Minibinder variants against a bacterial NUDIX domain protein

The target is a bacterial NUDIX domain-containing protein.

Target sequence: MPRVSAGLLMYRIHDGKLQVLLAHPGGPYFKNKDELAWTIPKGEIEPGEDLLEAAKREFKEETGVTPTGPFIALTPIKQKGGKIVHAWAFEGDCDPSAIVSNTFTMEWPPKSGRQMEFPEMDRADFFGVPAALRKIKAGQEALIEELEKIATGEPSRGD

Starting binder sequence: GLSKDERAERAVARVKRLAAEIGTPEARLRYKFARKQLDFLDDDLDRLEFARGALRDFERKFGLPPQ

Predicted structure:
């Protein structure tokens, strides 16, 4: 059965520019990885969980920030291995240096017998669109591109 | 021959099965984090190294013989 993840794309308008919040995965395998290594906060849904509620839960777990609406549904994307990612965008702001992420434990270095604790997300930042497209994990670019079209298209005044 | 990706996925699938057999919250959480970390990794060699390590670490933690 295909795996399903849900996530949120927080954005803001800063000095007239669209910026999006991305997070960088923690752990020793990502220490020296930057381009194509950042992600929207997301995770696998729990059995029976509503997709948007899963996206909100994962965002809070990985950033410490409580997301608030309104939420704009983005087109789901398909990632390697057949995983489906459902995402929503919302407008918000935070101090990305104040992000608090859950942690995990793994043996490090390999075969050392030593257990070390690492954050799931070790940093976050806001990026303008050109930078975000360079930073984001392959396959997630479409989320940023769709948000840019929404944010730069003709305004809609409907609710 | 299995590819590096297939071997990595099999190793984490084994962690999932063992975690279900052990049935404790700690075992399930270890699987969840291993799965999430593997999903973040793109490089097949990094993925295989991580997945083998995650399985070995899991087996050591719960006193299981290596495979």
């Amino acid at each position: 059965m295909p795996r399903v993840s849900a996530g949120l794309l927080m954005y803001r308008i800063h000095d007239g520019k669209l910026q999006v919040l991305l997070a960088h995965p923690g752990g020793p395998y990502f220490k020296n990885k930057d381009e194509l290594a950042w992600t929207i906060p997301k995770g696998e849904i729990e059995p029976g969980e509503d997709l948007l509620e899963a996206a909100k839960r994962e965002f809070k777990e990985e950033t410490g920030v409580t997301p608030t609406g309104p939420f704009i549904a983005l087109t789901p994307i398909k990632q390697k291995g057949g995983k489906i990612v459902h995402a929503w965008a919302f407008e918000g702001d935070c101090d990305p240096s104040a992000i608090v992420s859950n942690t995990f434990t793994m043996e490090w270095p390999p075969k050392s017998g030593r257990q070390m604790e690492f954050p799931e997300m070790d940093r976050a930042d806001f990026f303008g669109v050109p930078a975000a497209l360079r930073k984001i994990k392959a396959g997630q670019e479409a989320l940023i591109e769709e948000l840019e079209k929404i944010a730069t298209g003709e305004p809609s005044r409907g609710d | 021959g299995l590819s590096k990706d297939e071997r990595a996925e099999r190793a984490v699938a084994r962690v999932k099965r063992l975690a279900a057999e052990i049935g404790t919250p700690e075992a399930r959480l270890r699987y969840k984090f291993a799965r999430k970390q593997l999903d973040f990794l793109d490089d097949d060699l990094d993925r295989l190294e991580f997945a083998r390590g995650a399985l070995r670490d899991f087996e050591r933690k719960f006193g299981l013989p290596p495979q």

All structures and binding outcomes here are computational predictions, and none has been measured.

1. Q: The starting binder is the first template, the design to beat. Its R35 sits near the like-charged target R3. Does R35K help or hurt? A: It hurts predicted binding, so the template stays. The variant cannot be placed reliably on the target. Both side chains are positive, and the contacts do not explain the loss.

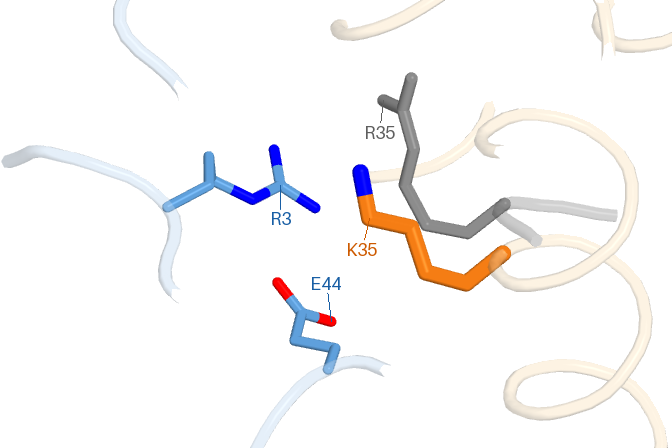
R35K beside target R3 and E44, with the old side chain gray, the new one orange and target residues blue. Here and below, any dashes link polar atoms that lie close in one sampled model; only those that persist from model to model count as bonds in the text.

2. Q: Binder D42 forms a salt bridge with target K137, D46 rests on target Y29, and D57 lies against target E107 while hydrogen bonding to Q115. Does D42L+D46S+D57F retain less affinity than the template? A: Yes, it is predicted to retain less. No dependable binding mode emerges. Removing the salt bridge and hydrogen bond may contribute, but the mutations cannot be judged separately.

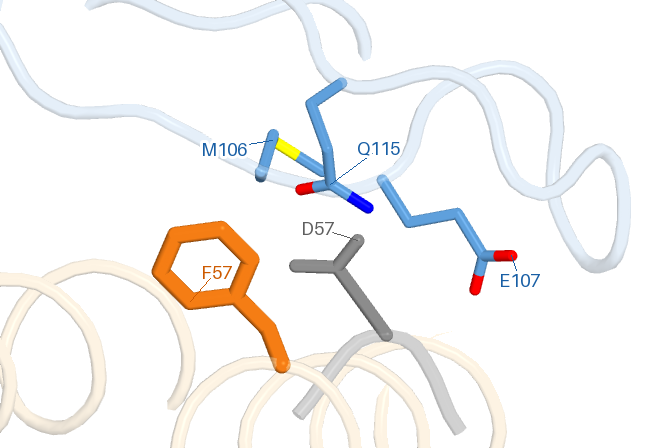
D57F with target M106, E107 and Q115.

3. Q: Binder L41 nestles against target Y29 and F30, D57 meets target E107 and Q115, and R60 has no lasting partner. What does L41Y+D57K+R60P do to binding? A: It greatly weakens predicted binding. The binder's placement becomes uncertain. Proline may disturb its third helix, though either other mutation could also be costly.

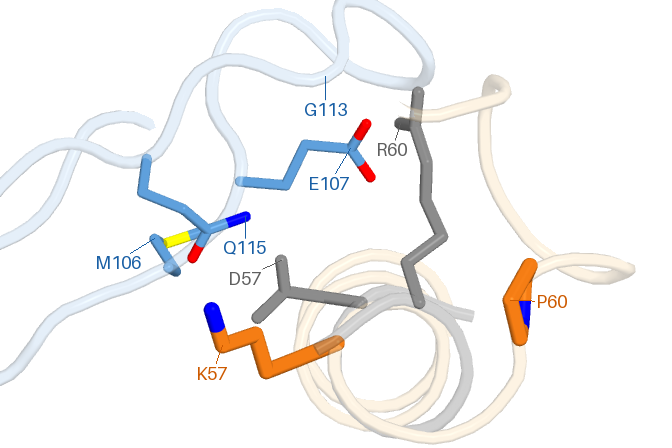
D57K+R60P with target M106, E107, G113 and Q115.

4. Q: Binder F33 touches target T103, F104 and E120, and K36 pairs with target E58, E62 and E120. Does F33Y+K36R bring about stronger binding? A: No; predicted binding roughly matches the template, which is kept. Y33 still touches target F104 and E120, and R36 keeps the same salt bridges, suggesting that this acidic cluster accepts either positive side chain.

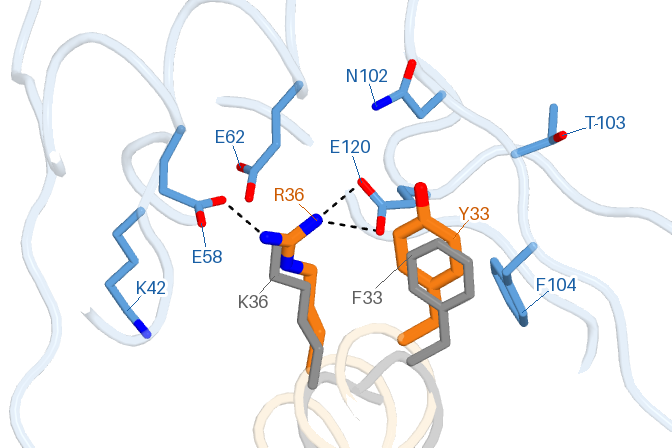
F33Y+K36R with target E58, E62, T103, F104 and E120.

5. Q: Binder K32 lies near target R57, D39 forms salt bridges with target R3 and K83, and F50 rests on target Y29 and M106. Does K32N+D39R+F50V help or hurt? A: It hurts predicted binding. With no trustworthy model of the complex, the reasons are tentative: R39 would face positive target residues, and valine may be too small to replace the ring.

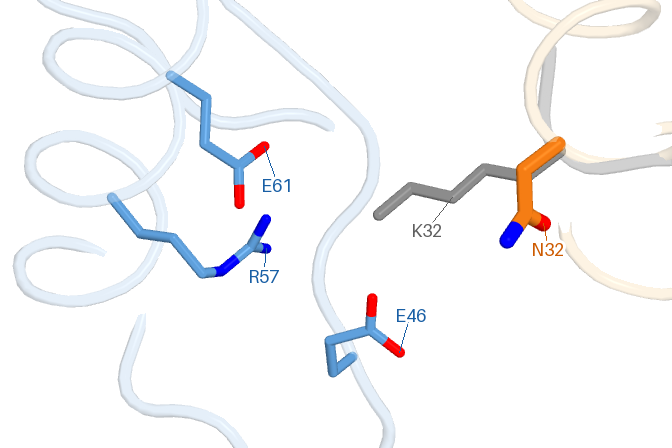
K32N laid onto the template's pose, with target E46, R57 and E61.

6. Q: Binder D46 and F50 both contact target Y29, F50 also reaches target M106, and R60 makes no consistent contact. Does D46P+F50P+R60K retain less affinity than the template? A: Yes, its predicted affinity is far lower. No convincing bound arrangement is found. Proline lacks the backbone hydrogen that holds a helix together, so placing two in the third helix probably distorts it.

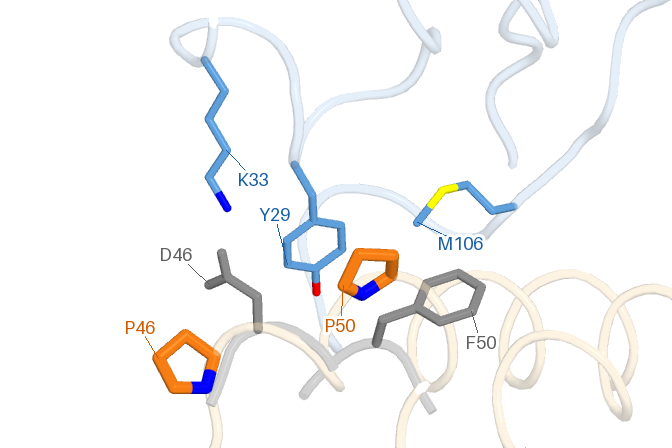
D46P+F50P laid onto the template's pose, with target Y29, K33 and M106.

7. Q: Binder F50 spans target Y29 and M106, while G53 has no stable contact. What does F50L+G53I do to binding? A: It strengthens predicted binding, and the variant becomes the template. L50 keeps only target Y29, but I53 settles against target M106 and P110. Added nonpolar contact where glycine offers no side chain plausibly helps, though neither mutation is tested alone.

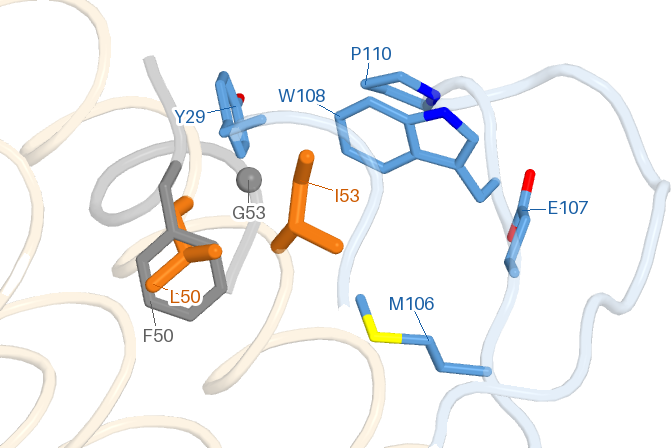
F50L+G53I with target Y29, M106, E107, W108 and P110.

8. Q: Binder D39 pairs with target R3 and K83. Does D39N bring about stronger binding? A: No, predicted binding weakens. N39 only grazes target R3, K83 and K137, although binder E9 picks up a salt bridge to R3. Asparagine is about the size of aspartate but neutral, so the negative charge appears to be what matters.

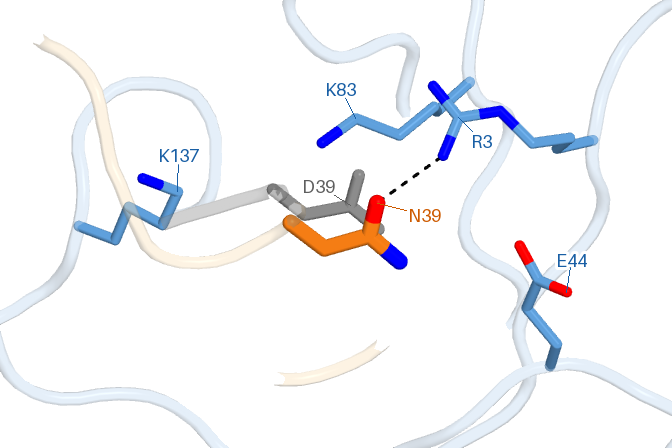
D39N with target R3, E44, K83 and K137.

9. Q: Binder D46 and L50 both lean on target Y29. Does D46Q+L50F help or hurt? A: It helps predicted binding, and both mutations carry forward. Q46 stays on target Y29 and the restored F50 touches both Y29 and M106, while binder Y31 loses its packing against target E44. The ring's wider reach and a neutral neighbor for Y29 may each contribute.

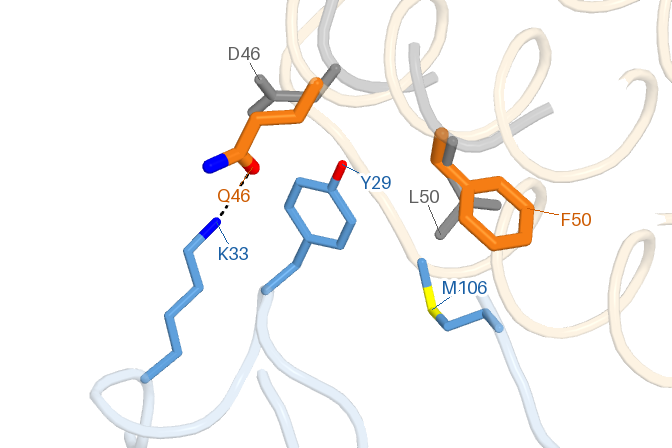
D46Q+L50F with target Y29, K33 and M106.

10. Q: Binder R30 brushes target T105, and K32 now pairs with target E58 and E61, near R57. Binder F40 contacts target P25, F30, A37, T39 and K137. Does R30A+K32R+F40R retain less affinity than the template? A: No, it is predicted to hold more and becomes the template. A30 has no regular partner, and R32 adds a salt bridge to target E46. R40 keeps target P25, F30 and a backbone hydrogen bond to K137 while pairing with E62. Binder E49 gains packing against target Y29, and F33 slips off target T103 and E120. Better pairing with the target's acidic residues is a likely reason for the joint gain.

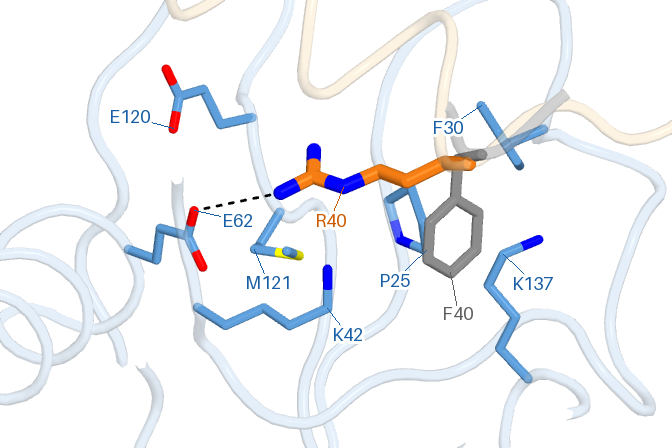
F40R with target P25, F30, E62, E120 and K137.

11. Q: Binder Y31 hydrogen bonds to target E44, and I53 lies against target M106, E107 and P110. What does Y31H+I53K do to binding? A: It sharply weakens predicted binding. H31 loses steady contact, and K53 leaves target M106 and P110, touching E107 and bonding to its backbone. Binder E49 also loses target Y29 and P110. A charged side chain probably suits this nonpolar patch poorly, but Y31H may share the blame.

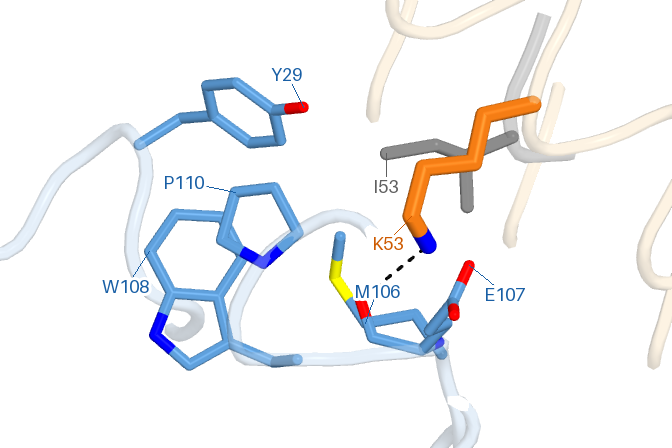
I53K with target Y29, M106, E107, W108 and P110.

12. Q: Binder R35 lies against target R3, while Q46 touches target Y29 and hydrogen bonds to target K33. Does R35K+Q46Y bring about stronger binding? A: No, modelled binding weakens. K35 and Y46 keep the packing, but the bond to target K33 disappears. That loss may matter, although R35K is already unfavorable alone in variant 1.

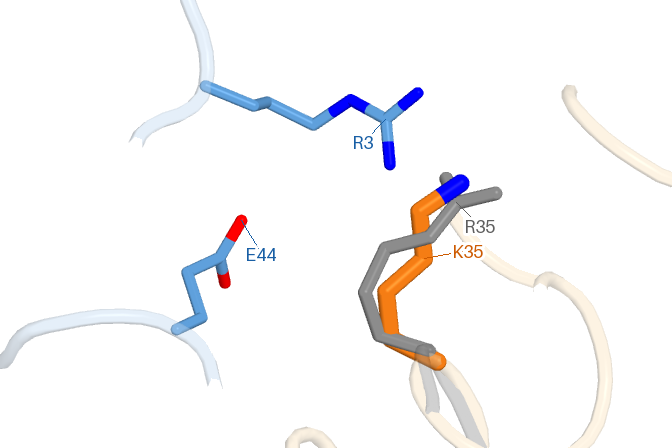
R35K with target R3 and E44.

13. Q: Binder R40 rests on target P25 and F30 and pairs with E62. Does the reversion R40F help or hurt? A: It hurts predicted binding. F40 adds packing against target T39, M121 and K137 but gives up the salt bridge, and binder R32 loses its bridge to target E46. This isolates a benefit of R40 and suggests that a wholly nonpolar side chain is a poorer match for this partly charged site.

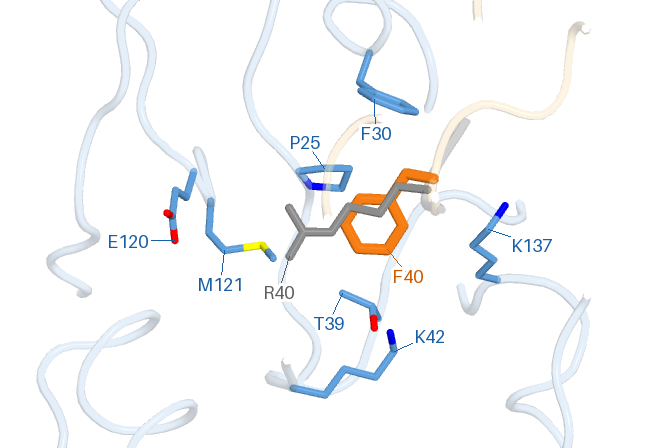
R40F with target P25, F30, T39, M121 and K137.

14. Q: Binder F33 now touches only target F104. Does F33Q retain less affinity than the template? A: No, it is predicted to hold more, and Q33 carries forward. Glutamine keeps target F104 and hydrogen bonds to E120 and the T103 backbone. Its amide likely satisfies polar groups that a phenyl ring cannot. Elsewhere, binder K16 gains a salt bridge to target E44.

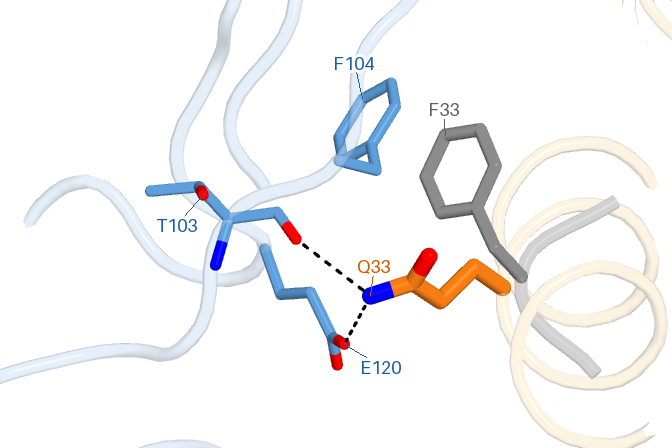
F33Q with target T103, F104 and E120.

15. Q: Binder R32 pairs with target E46, E58 and E61, while R40 contacts target P25, F30, E62 and K137. What does R32N+R40Y do to binding? A: Nothing notable; predicted binding holds about steady and the template stays. N32 only skims target E44 and E46. Y40 fits against target P25, F30 and M121 and keeps the backbone bond to K137. A ring with a polar tip may compensate, but the contacts do not really explain why shedding these salt bridges costs so little.

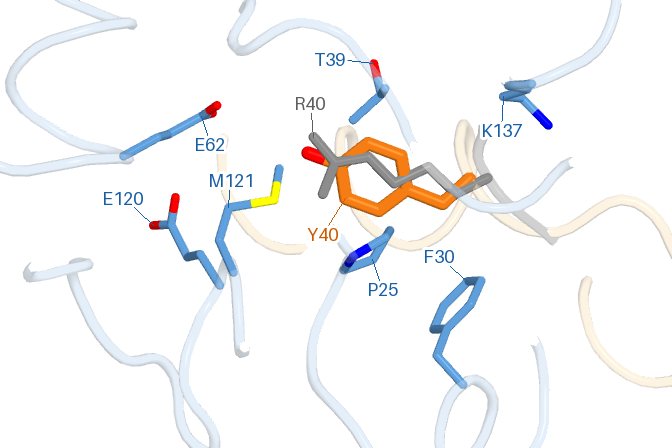
R40Y with target P25, F30, E62, M121 and K137.

16. Q: Binder R40 and D42 both hold target K137, by a backbone hydrogen bond and a salt bridge respectively, and R40 also meets target P25, F30 and E62. Does R40P+D42N bring about stronger binding? A: No, predicted binding is far weaker. P40 touches only target F30, and N42 has no persistent contact. Releasing K137 and E62 probably matters, and proline may also strain the second helix.

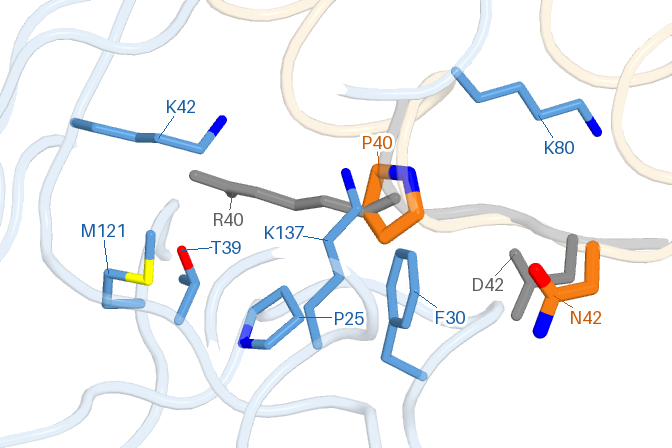
R40P+D42N with target P25, F30, K80 and K137.

17. Q: Binder D42, in a loop, forms a salt bridge with target K137. Does D42F help or hurt? A: It hurts predicted binding badly. F42 rests on target L36 instead, and binder K16 and R28 lose their bridges to target E44 and E46. New contacts between binder R40 and target E120 do not make up the difference. This single mutation suggests that the charge pair with K137 is an important anchor.

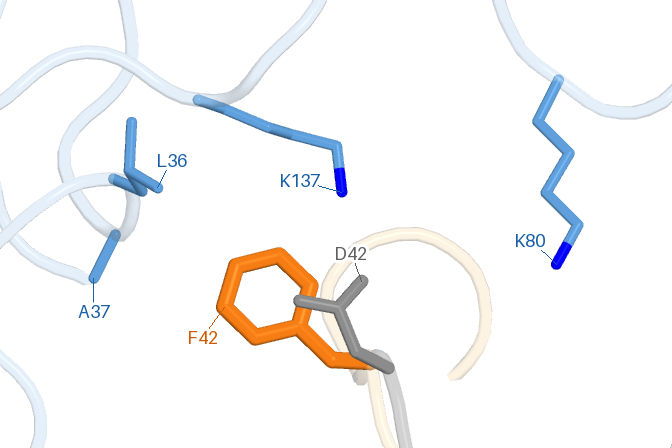
D42F with target L36, A37, K80 and K137.

18. Q: Binder Q33 hydrogen bonds to target T103 and E120 and touches F104, while R35 lies against target R3. Does Q33N+R35D retain less affinity than the template? A: Yes, it is expected to retain less. N33 keeps only target F104, perhaps being too short for the hydrogen bonds. D35 pairs with target R3 and K83 but sits near the negative E44. Binder D39 loses target R3, and K36 loses target E120, so the new salt bridges may come at the expense of existing ones.

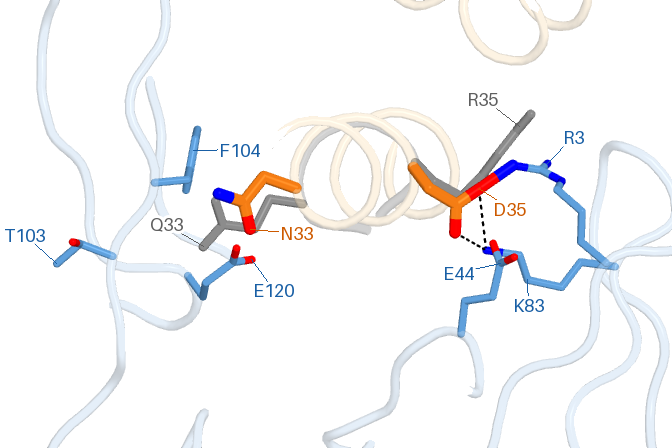
Q33N+R35D with target R3, E44, K83, T103, F104 and E120.

19. Q: Binder D42 pairs with target K137, E49 hydrogen bonds to target Y29 and touches P110, and F50 spans target Y29 and M106. What does D42E+E49D+F50Y do to binding? A: It greatly weakens predicted binding. Y50 keeps the ring's contacts, but E42 scarcely meets target K137 and D49 loses its partners. Binder Q37, R40 and Q46 also lose hydrogen bonds. The charges are unchanged, so side-chain length may matter, though the added hydroxyl cannot be ruled out.

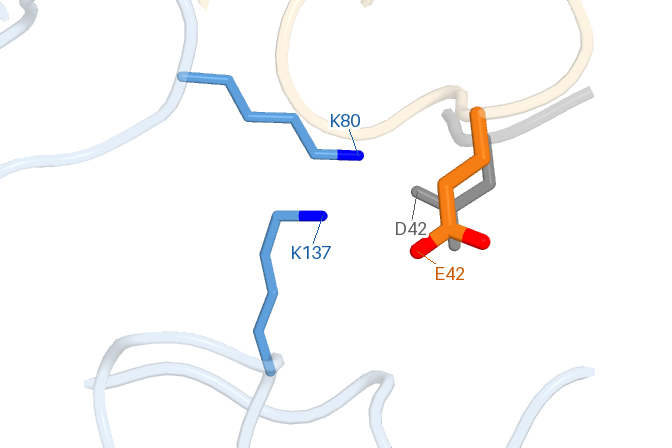
D42E with target K80 and K137.

The best design overall is variant 14, which carries R30A+K32R+F33Q+F40R+D46Q+G53I and is predicted to bind far better than the start.

Final sequence: GLSKDERAERAVARVKRLAAEIGTPEARLAYRQARKQLDRLDDDLQRLEFARIALRDFERKFGLPPQ

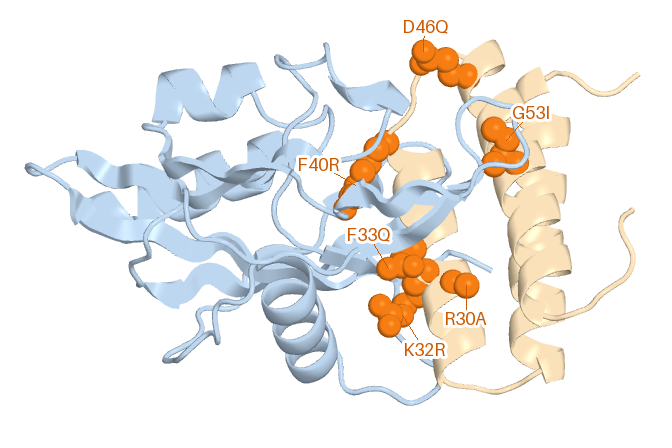
The whole final complex, with the target pale blue, the binder pale orange and side chains that differ from the start as orange spheres.

What does this target want from a binder? Along the binder's second helix, the predictions favor polar side chains matched to their neighbors. A positive residue at 36 faces target E58, E62 and E120, and aspartate at 39 faces target R3 and K83. Glutamine at 33 reaches target T103 and E120 while staying against F104. At 40, arginine combines packing against target P25 and F30 with a polar end and outperforms phenylalanine. Binder R32 meets further acidic residues, although N32 together with Y40 does about as well as the two arginines.

In the following loop and third helix, the predictions favor aspartate at 42 for target K137, and nonpolar cover for target Y29, F30, M106 and P110, supplied by binder L41, F50 and I53. Binder Q46 and E49 add hydrogen bonds around that patch. Apart from position 42, the evidence for this region comes from combined mutations.

The predictions argue against removing the negative charge at binder position 39 or 42, and against lysine in place of R35. Variants with proline in a contact helix or lysine at 53 also fare very poorly, though each carries other mutations. Even conservative swaps deserve caution, because a side chain with suitable chemistry still needs the length and geometry to meet its partner.